# A nanobody against muconolactone Delta-isomerase

The site on bacterial muconolactone Delta-isomerase posed a mixed chemical problem: a binder had to cover a loop rich in prolines and aromatic rings while accommodating exposed backbone groups and the charges on a neighboring helix and strand. All structures and binding effects here were computed and, however believable, were not measured.

Target sequence: MLFHVRMDVTIPPELDPDVRTRLVAEERERALDLQRSGVWPQLWRIVGKYSNISIFDVTTGDELHTLLSSLPLFPYMTIEVTALATHPSKLMP

Starting nanobody: QVQLVQSGGGLVQAGGSLRLSCAASVRLSSLKAIGWYRQAPGKQRELVADISVAGYILYADSGKGRFTISRDNAKNTVYLQMNRLKPEDTAVYYCHAIYQSGKVTHAWGQGTQVTVSS

Each step made one or more swaps in the parent sequence, meaning the best design up to that point. Positions were numbered sequentially along each chain, without an antibody numbering scheme.

## CDR2 and CDR3 at the loop and strand

Step 1 swapped S to V at position 52 in CDR2, where the serine had only grazed target P75. The swap seemed to hurt predicted binding badly and was dropped. No reliable bound arrangement emerged; valine's branching close to the backbone may have fitted poorly against the loop.

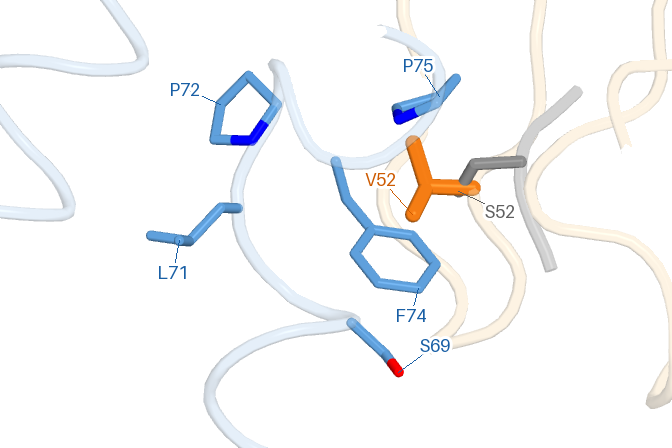
S to V at position 52, with the old side chain gray, the new one orange and target residues, including P72, F74 and P75, blue. In every panel, a dashed line is a polar contact in that particular model; the description keeps to bonds found in a majority of the models.

Step 2 swapped Q to E at position 100 in CDR3, which had lightly brushed target M77, T78 and I79. After the swap, predicted affinity was higher, and the variant became the parent sequence. The glutamate made no lasting contact with the target, so the contacts did not explain the gain.

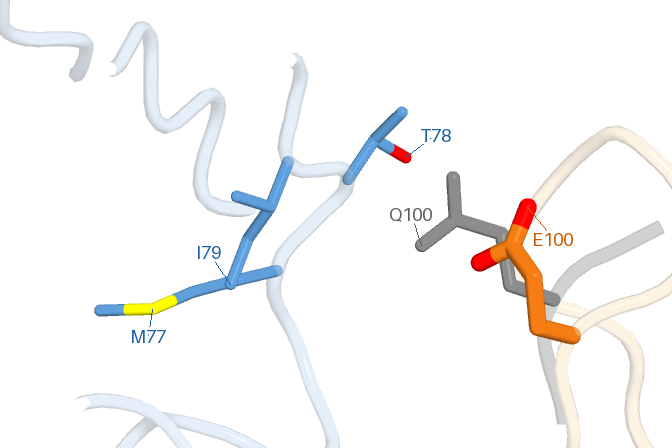
Q to E at position 100, beside target M77, T78 and I79.

Step 3 combined S to Y at position 52, L to T at 58, I to L at 98 and V to I at 104. Binder L58 had rested on target V19 and binder I98 on target P75 and Y76, while the other two made only glancing contact. With these swaps introduced, modelled binding weakened sharply, and they were discarded. The complex could not be placed with confidence, and no single swap could be blamed.

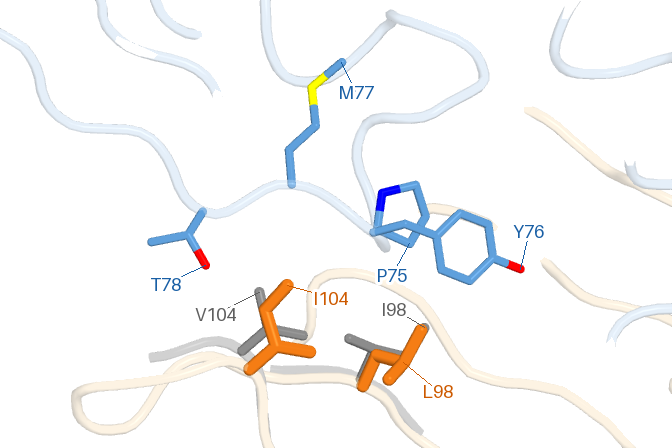
V to I at position 104 and I to L at 98, near target P75 through T78.

Step 4 swapped Y to L at position 56, L to V at 58, I to Y at 98 and V to Y at 104. Binder Y56 had lain against target L23, E26 and P72 and hydrogen-bonded to E26; the others had touched target V19 or the stretch from P75 to T78. In this event, affinity was expected to fall steeply, so the parent sequence stayed. The binding geometry became uncertain, with the loss of the ring and hydroxyl at 56 one possible cause.

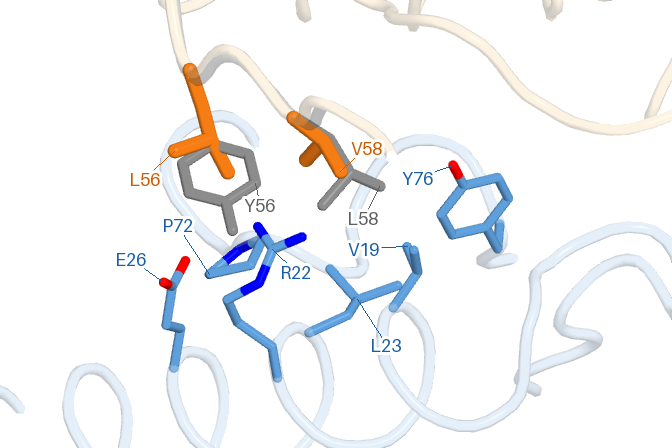
Y to L at position 56 and L to V at 58, overlaid on the earlier pose near target V19, E26 and P72.

Step 5 paired I to F at position 98 with V to I at 104. Binder I98 had covered target P75 and Y76, and binder V104 had skimmed target P75, M77 and T78. The prediction: a far worse binder, which was not kept. No dependable complex was found. A rigid ring at 98 may have crowded the loop, although that swap was not tested alone.

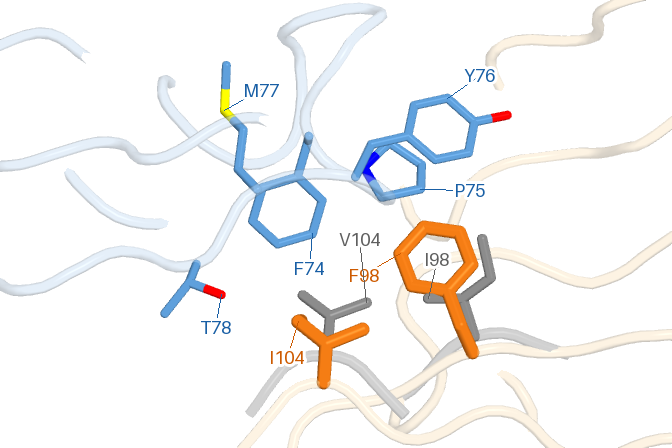
I to F at position 98 and V to I at 104, overlaid on the earlier pose near target P75, Y76 and M77.

## Either side of the target's P75 and Y76

Step 6 swapped S to R at position 52 and Y to M at 59. The serine had just reached target P75, and the tyrosine's backbone had hydrogen-bonded to target R22. The pair seemed not to matter for predicted binding and was not retained. Binder R52 lay on target P75 and hydrogen-bonded to Y76 and the P72 backbone, while binder M59 kept the backbone bond. These gains may have been offset elsewhere, since binder Y37 lost its packing on target E14, as did binder Y56 on target L23 and E26.

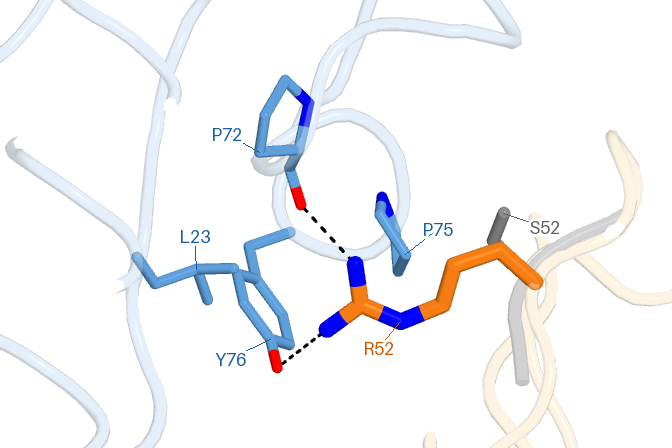
S to R at position 52, beside target P72, P75 and Y76.

Step 7 swapped A to S at position 33 in CDR1 and V to L at 104. The alanine had sat on target P75, and the valine had only brushed target P75, M77 and T78. After these swaps, computed affinity was higher, and both were carried forward. Binder S33 stayed on target P75, while binder L104 settled against target Y76 and M77. Leucine's longer reach plausibly buried more nonpolar surface, though the serine may also have contributed.

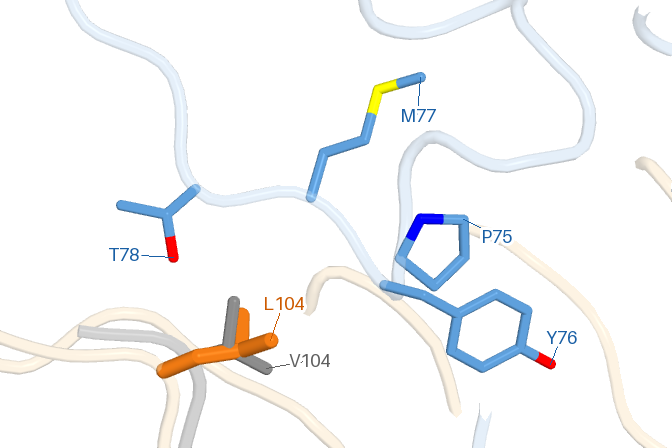
V to L at position 104, beside target P75 through T78.

Step 8 swapped Y to W at position 59, whose backbone had bonded to target R22, and L to F at 104, which had met target Y76 and M77. With both introduced, predicted binding weakened, and the parent sequence stood. The backbone bond survived, but binder F104 contacted target P75 and Y76 and no longer packed against M77. The flat ring may have matched this surface less well than leucine, though the tryptophan's effect was not separated.

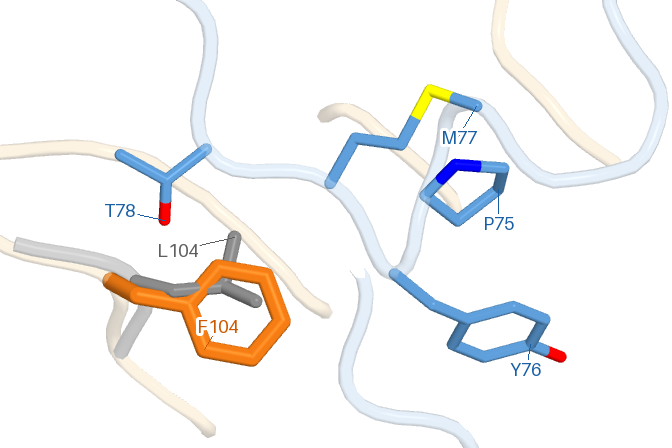
L to F at position 104, beside target P75, Y76 and M77.

## Backbone groups and acidic flanks

Step 9 swapped S to Y at position 52, Y to R at 56, I to L at 57 and E to Q at 100. In the parent sequence, S52 had rested on target P75, and binder Y56 on target L23, E26 and P72, with a hydrogen bond to E26. Binder I57 had no stable contact, and binder E100 had grazed target M77 and T78. For this combination, affinity was expected to increase, and all four swaps were adopted.

Binder Y52 covered target P72 and P75 and hydrogen-bonded to the P72 backbone; aromatic rings often stack well on prolines. Binder R56 formed a salt bridge with target E26 and still touched P72, while binder L57 remained uninvolved. The restored Q100 now lay on target T78 and hydrogen-bonded to E80 and the I79 backbone. Elsewhere, binder E46 and K64 no longer sat near the like charges of target D16 and R22, though binder Y59 lost its bond to the latter. Several of these changes could have shared the credit.

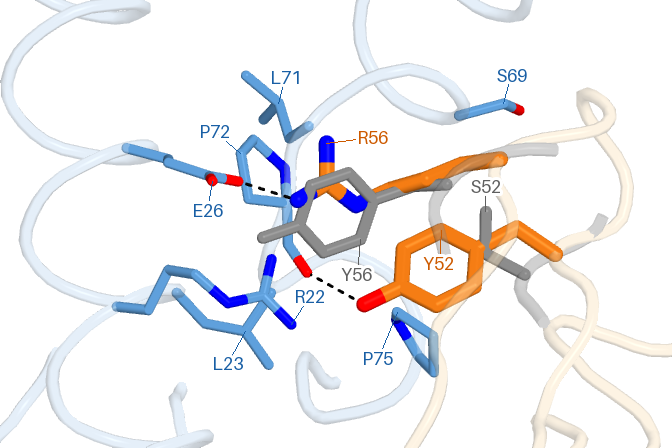
Y to R at position 56 and S to Y at 52, near target E26, P72 and P75.

Step 10 swapped K to R at position 32 in CDR1 and L to S at 104. The lysine had stretched across target F74 and P75, hydrogen-bonding to the backbone of F74 and M77; the leucine had covered target Y76 and M77. The modelled result: a much worse binder, which was set aside. No convincing complex emerged. Arginine's broad head may have missed the backbone bonds, or serine may have left nonpolar surface bare.

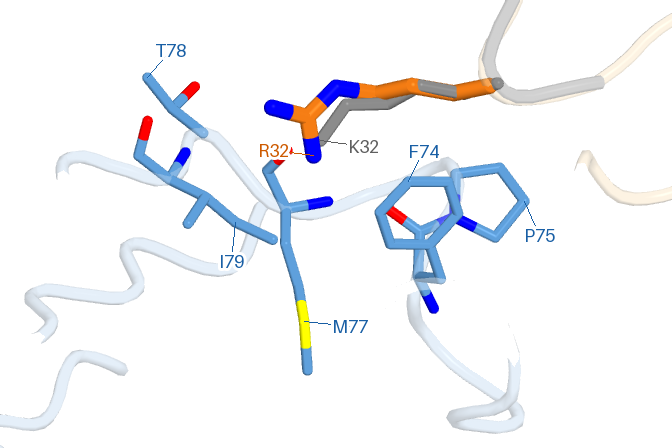
K to R at position 32, overlaid on the earlier pose near target F74, P75 and M77.

Step 11 swapped Y to S at position 52, where the tyrosine had spanned target P72 and P75 and bonded to the P72 backbone. This seemed to hurt predicted binding, so tyrosine stayed. Serine scarcely reached target P75, binder K32 lost its bond to target F74, and binder A54 left target S69. Binder D61 and K64 also came near like charges on the target. This lone swap suggested that tyrosine both supplied contacts and helped seat its neighbors.

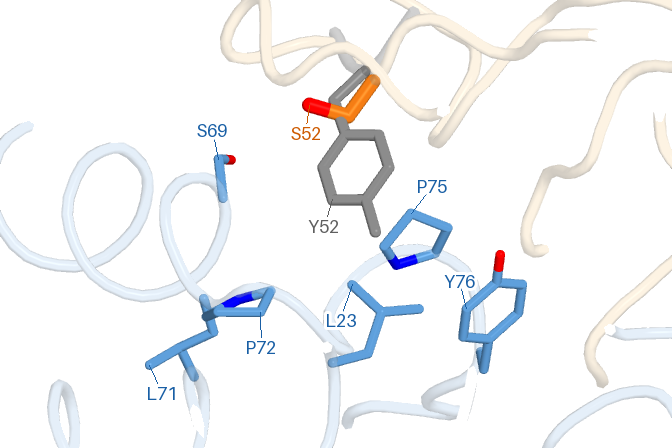
Y to S at position 52, beside target S69, P72 and P75.

Step 12 swapped Q to Y at position 100, where glutamine had touched target T78 and bonded to E80 and the I79 backbone. After the swap, modelled affinity was lower, and glutamine was kept. Tyrosine retained only the T78 contact. Binder Y59 regained its bond to target R22, but binder E46 again approached the like charge of target D16. The amide's bonds probably mattered in this setting; glutamine had lacked them when glutamate outperformed it in step 2.

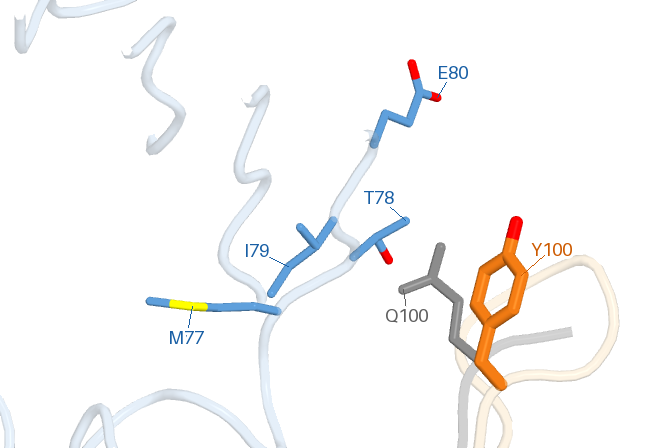
Q to Y at position 100, beside target T78, I79 and E80.

## The proline loop and adjoining nonpolar surface

Step 13 swapped K to M at position 32, Y to L at 52, A to L at 54 and L to T at 58. The lysine and tyrosine had lain on the target loop and bonded to its backbone, the alanine had touched target S69, and the leucine target V19 and L23. With this set introduced, computed binding weakened greatly, and none was kept. No trustworthy placement remained. Methionine and leucine could not replace the polar side chains' hydrogen bonds, which may have been part of the cause.

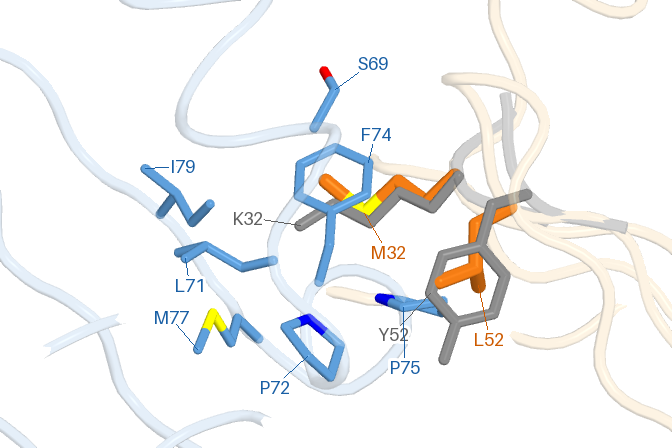
K to M at position 32 and Y to L at 52, overlaid on the earlier pose near target P72, F74 and P75.

Step 14 swapped Y to R at position 52, which had covered target P72 and P75, and K to R at 103, which had no persistent contact. In this case, affinity was expected to decrease, leaving the parent sequence unchanged. Binder R52 bonded to target Y76 and the P72 backbone but packed only on P75, and binder R103 grazed target T78. Binder A54 and R56 lost their packing on target S69 and P72, respectively. Added hydrogen bonding apparently did not make up for the looser fit.

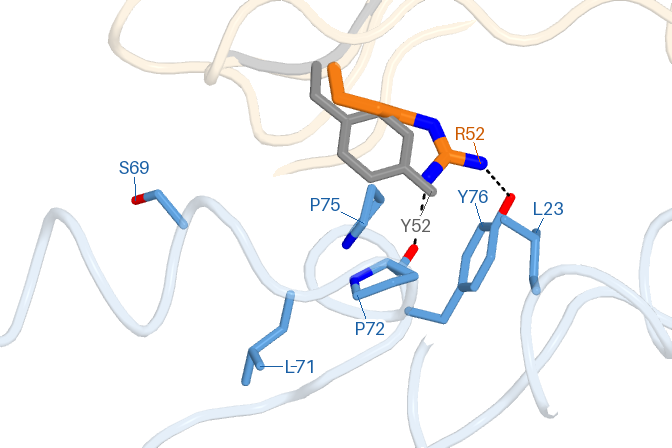
Y to R at position 52, beside target P72, P75 and Y76.

Step 15 swapped V to K at position 53, R to T at 56, Q to N at 100 and L to A at 104. The valine had touched target F74, the arginine had paired with target E26, and the other two had engaged target Y76 through E80. The prediction: a far poorer binder, which was discarded. The complex was too uncertain to interpret, but a charge beside target F74 or the three shortened side chains could have been responsible.

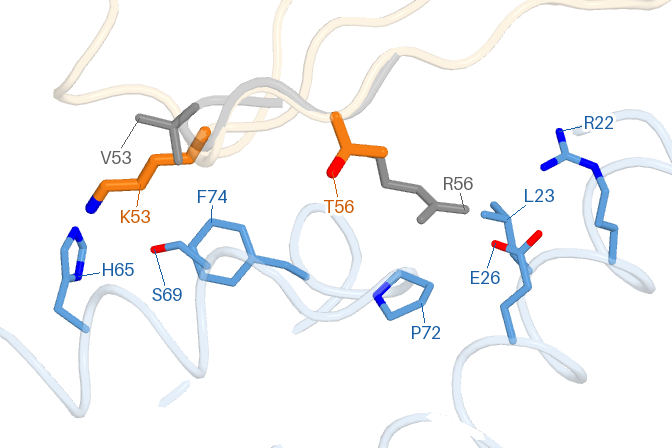
R to T at position 56 and V to K at 53, overlaid on the earlier pose near target E26, P72 and F74.

Step 16 swapped only L to F at position 104, where leucine had nestled against target Y76 and M77. This seemed to hurt predicted binding severely, and leucine remained. No credible bound structure resulted. The ring was probably too bulky or rigid here, consistent with step 8, although the contacts did not explain why this loss was larger.

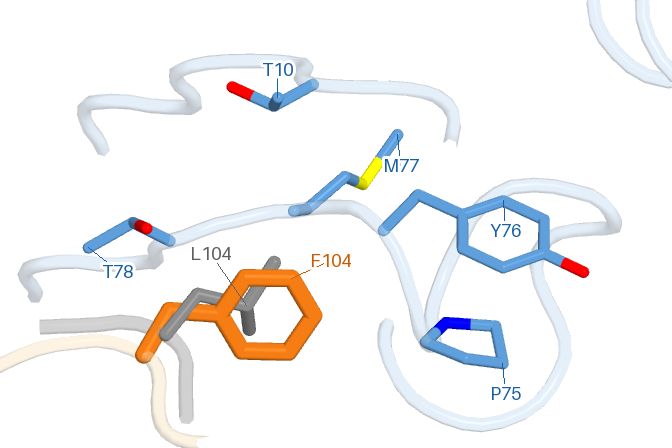
L to F at position 104, overlaid on the earlier pose near target Y76, M77 and T78.

Step 17 swapped R to Y at position 56, L to S at 58, I to S at 98 and L to A at 104. The arginine had paired with target E26, and the other three had covered target V19, L23 and P75 through M77. With these swaps introduced, modelled binding weakened drastically, and the parent sequence was retained. The nanobody found no well-defined position, plausibly because so much nonpolar contact was removed at once.

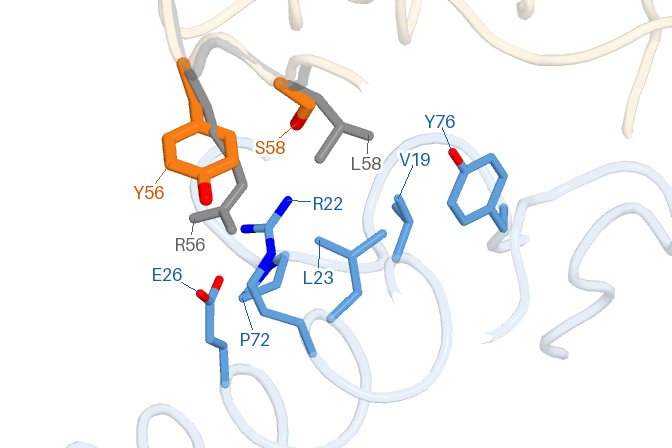
R to Y at position 56 and L to S at 58, overlaid on the earlier pose near target V19, L23 and E26.

## The whole interface

The best design came from step 9 and was predicted to bind far better than the start, with a confidently modelled interface. It carried A to S at position 33, S to Y at 52, Y to R at 56, I to L at 57 and V to L at 104.

Final nanobody: QVQLVQSGGGLVQAGGSLRLSCAASVRLSSLKSIGWYRQAPGKQRELVADIYVAGRLLYADSGKGRFTISRDNAKNTVYLQMNRLKPEDTAVYYCHAIYQSGKLTHAWGQGTQVTVSS

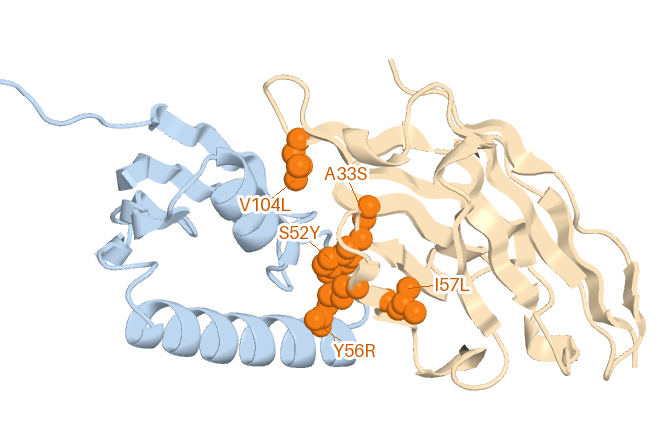
The final complex, with the target pale blue, the binder pale orange and side chains that differ from the start as orange spheres.

The predictions favored close nonpolar cover of the target loop, bordered by hydrogen bonds. Single swaps gave the clearest support to three binder residues: Y52 across target P72 and P75, a flexible aliphatic L104 against target Y76 and M77, and, in the final setting, the Q100 amide bonding to target I79 and E80.

Support was less direct at binder positions changed only in groups. The favored design had lysine at 32 for the target backbone, arginine at 56 opposite target E26, small residues at 33 and 54, and aliphatic side chains at 53, 58 and 98. The predictions disfavored valine or serine at 52, tyrosine at 100, phenylalanine at 104, and combinations that shortened several contacting side chains at once.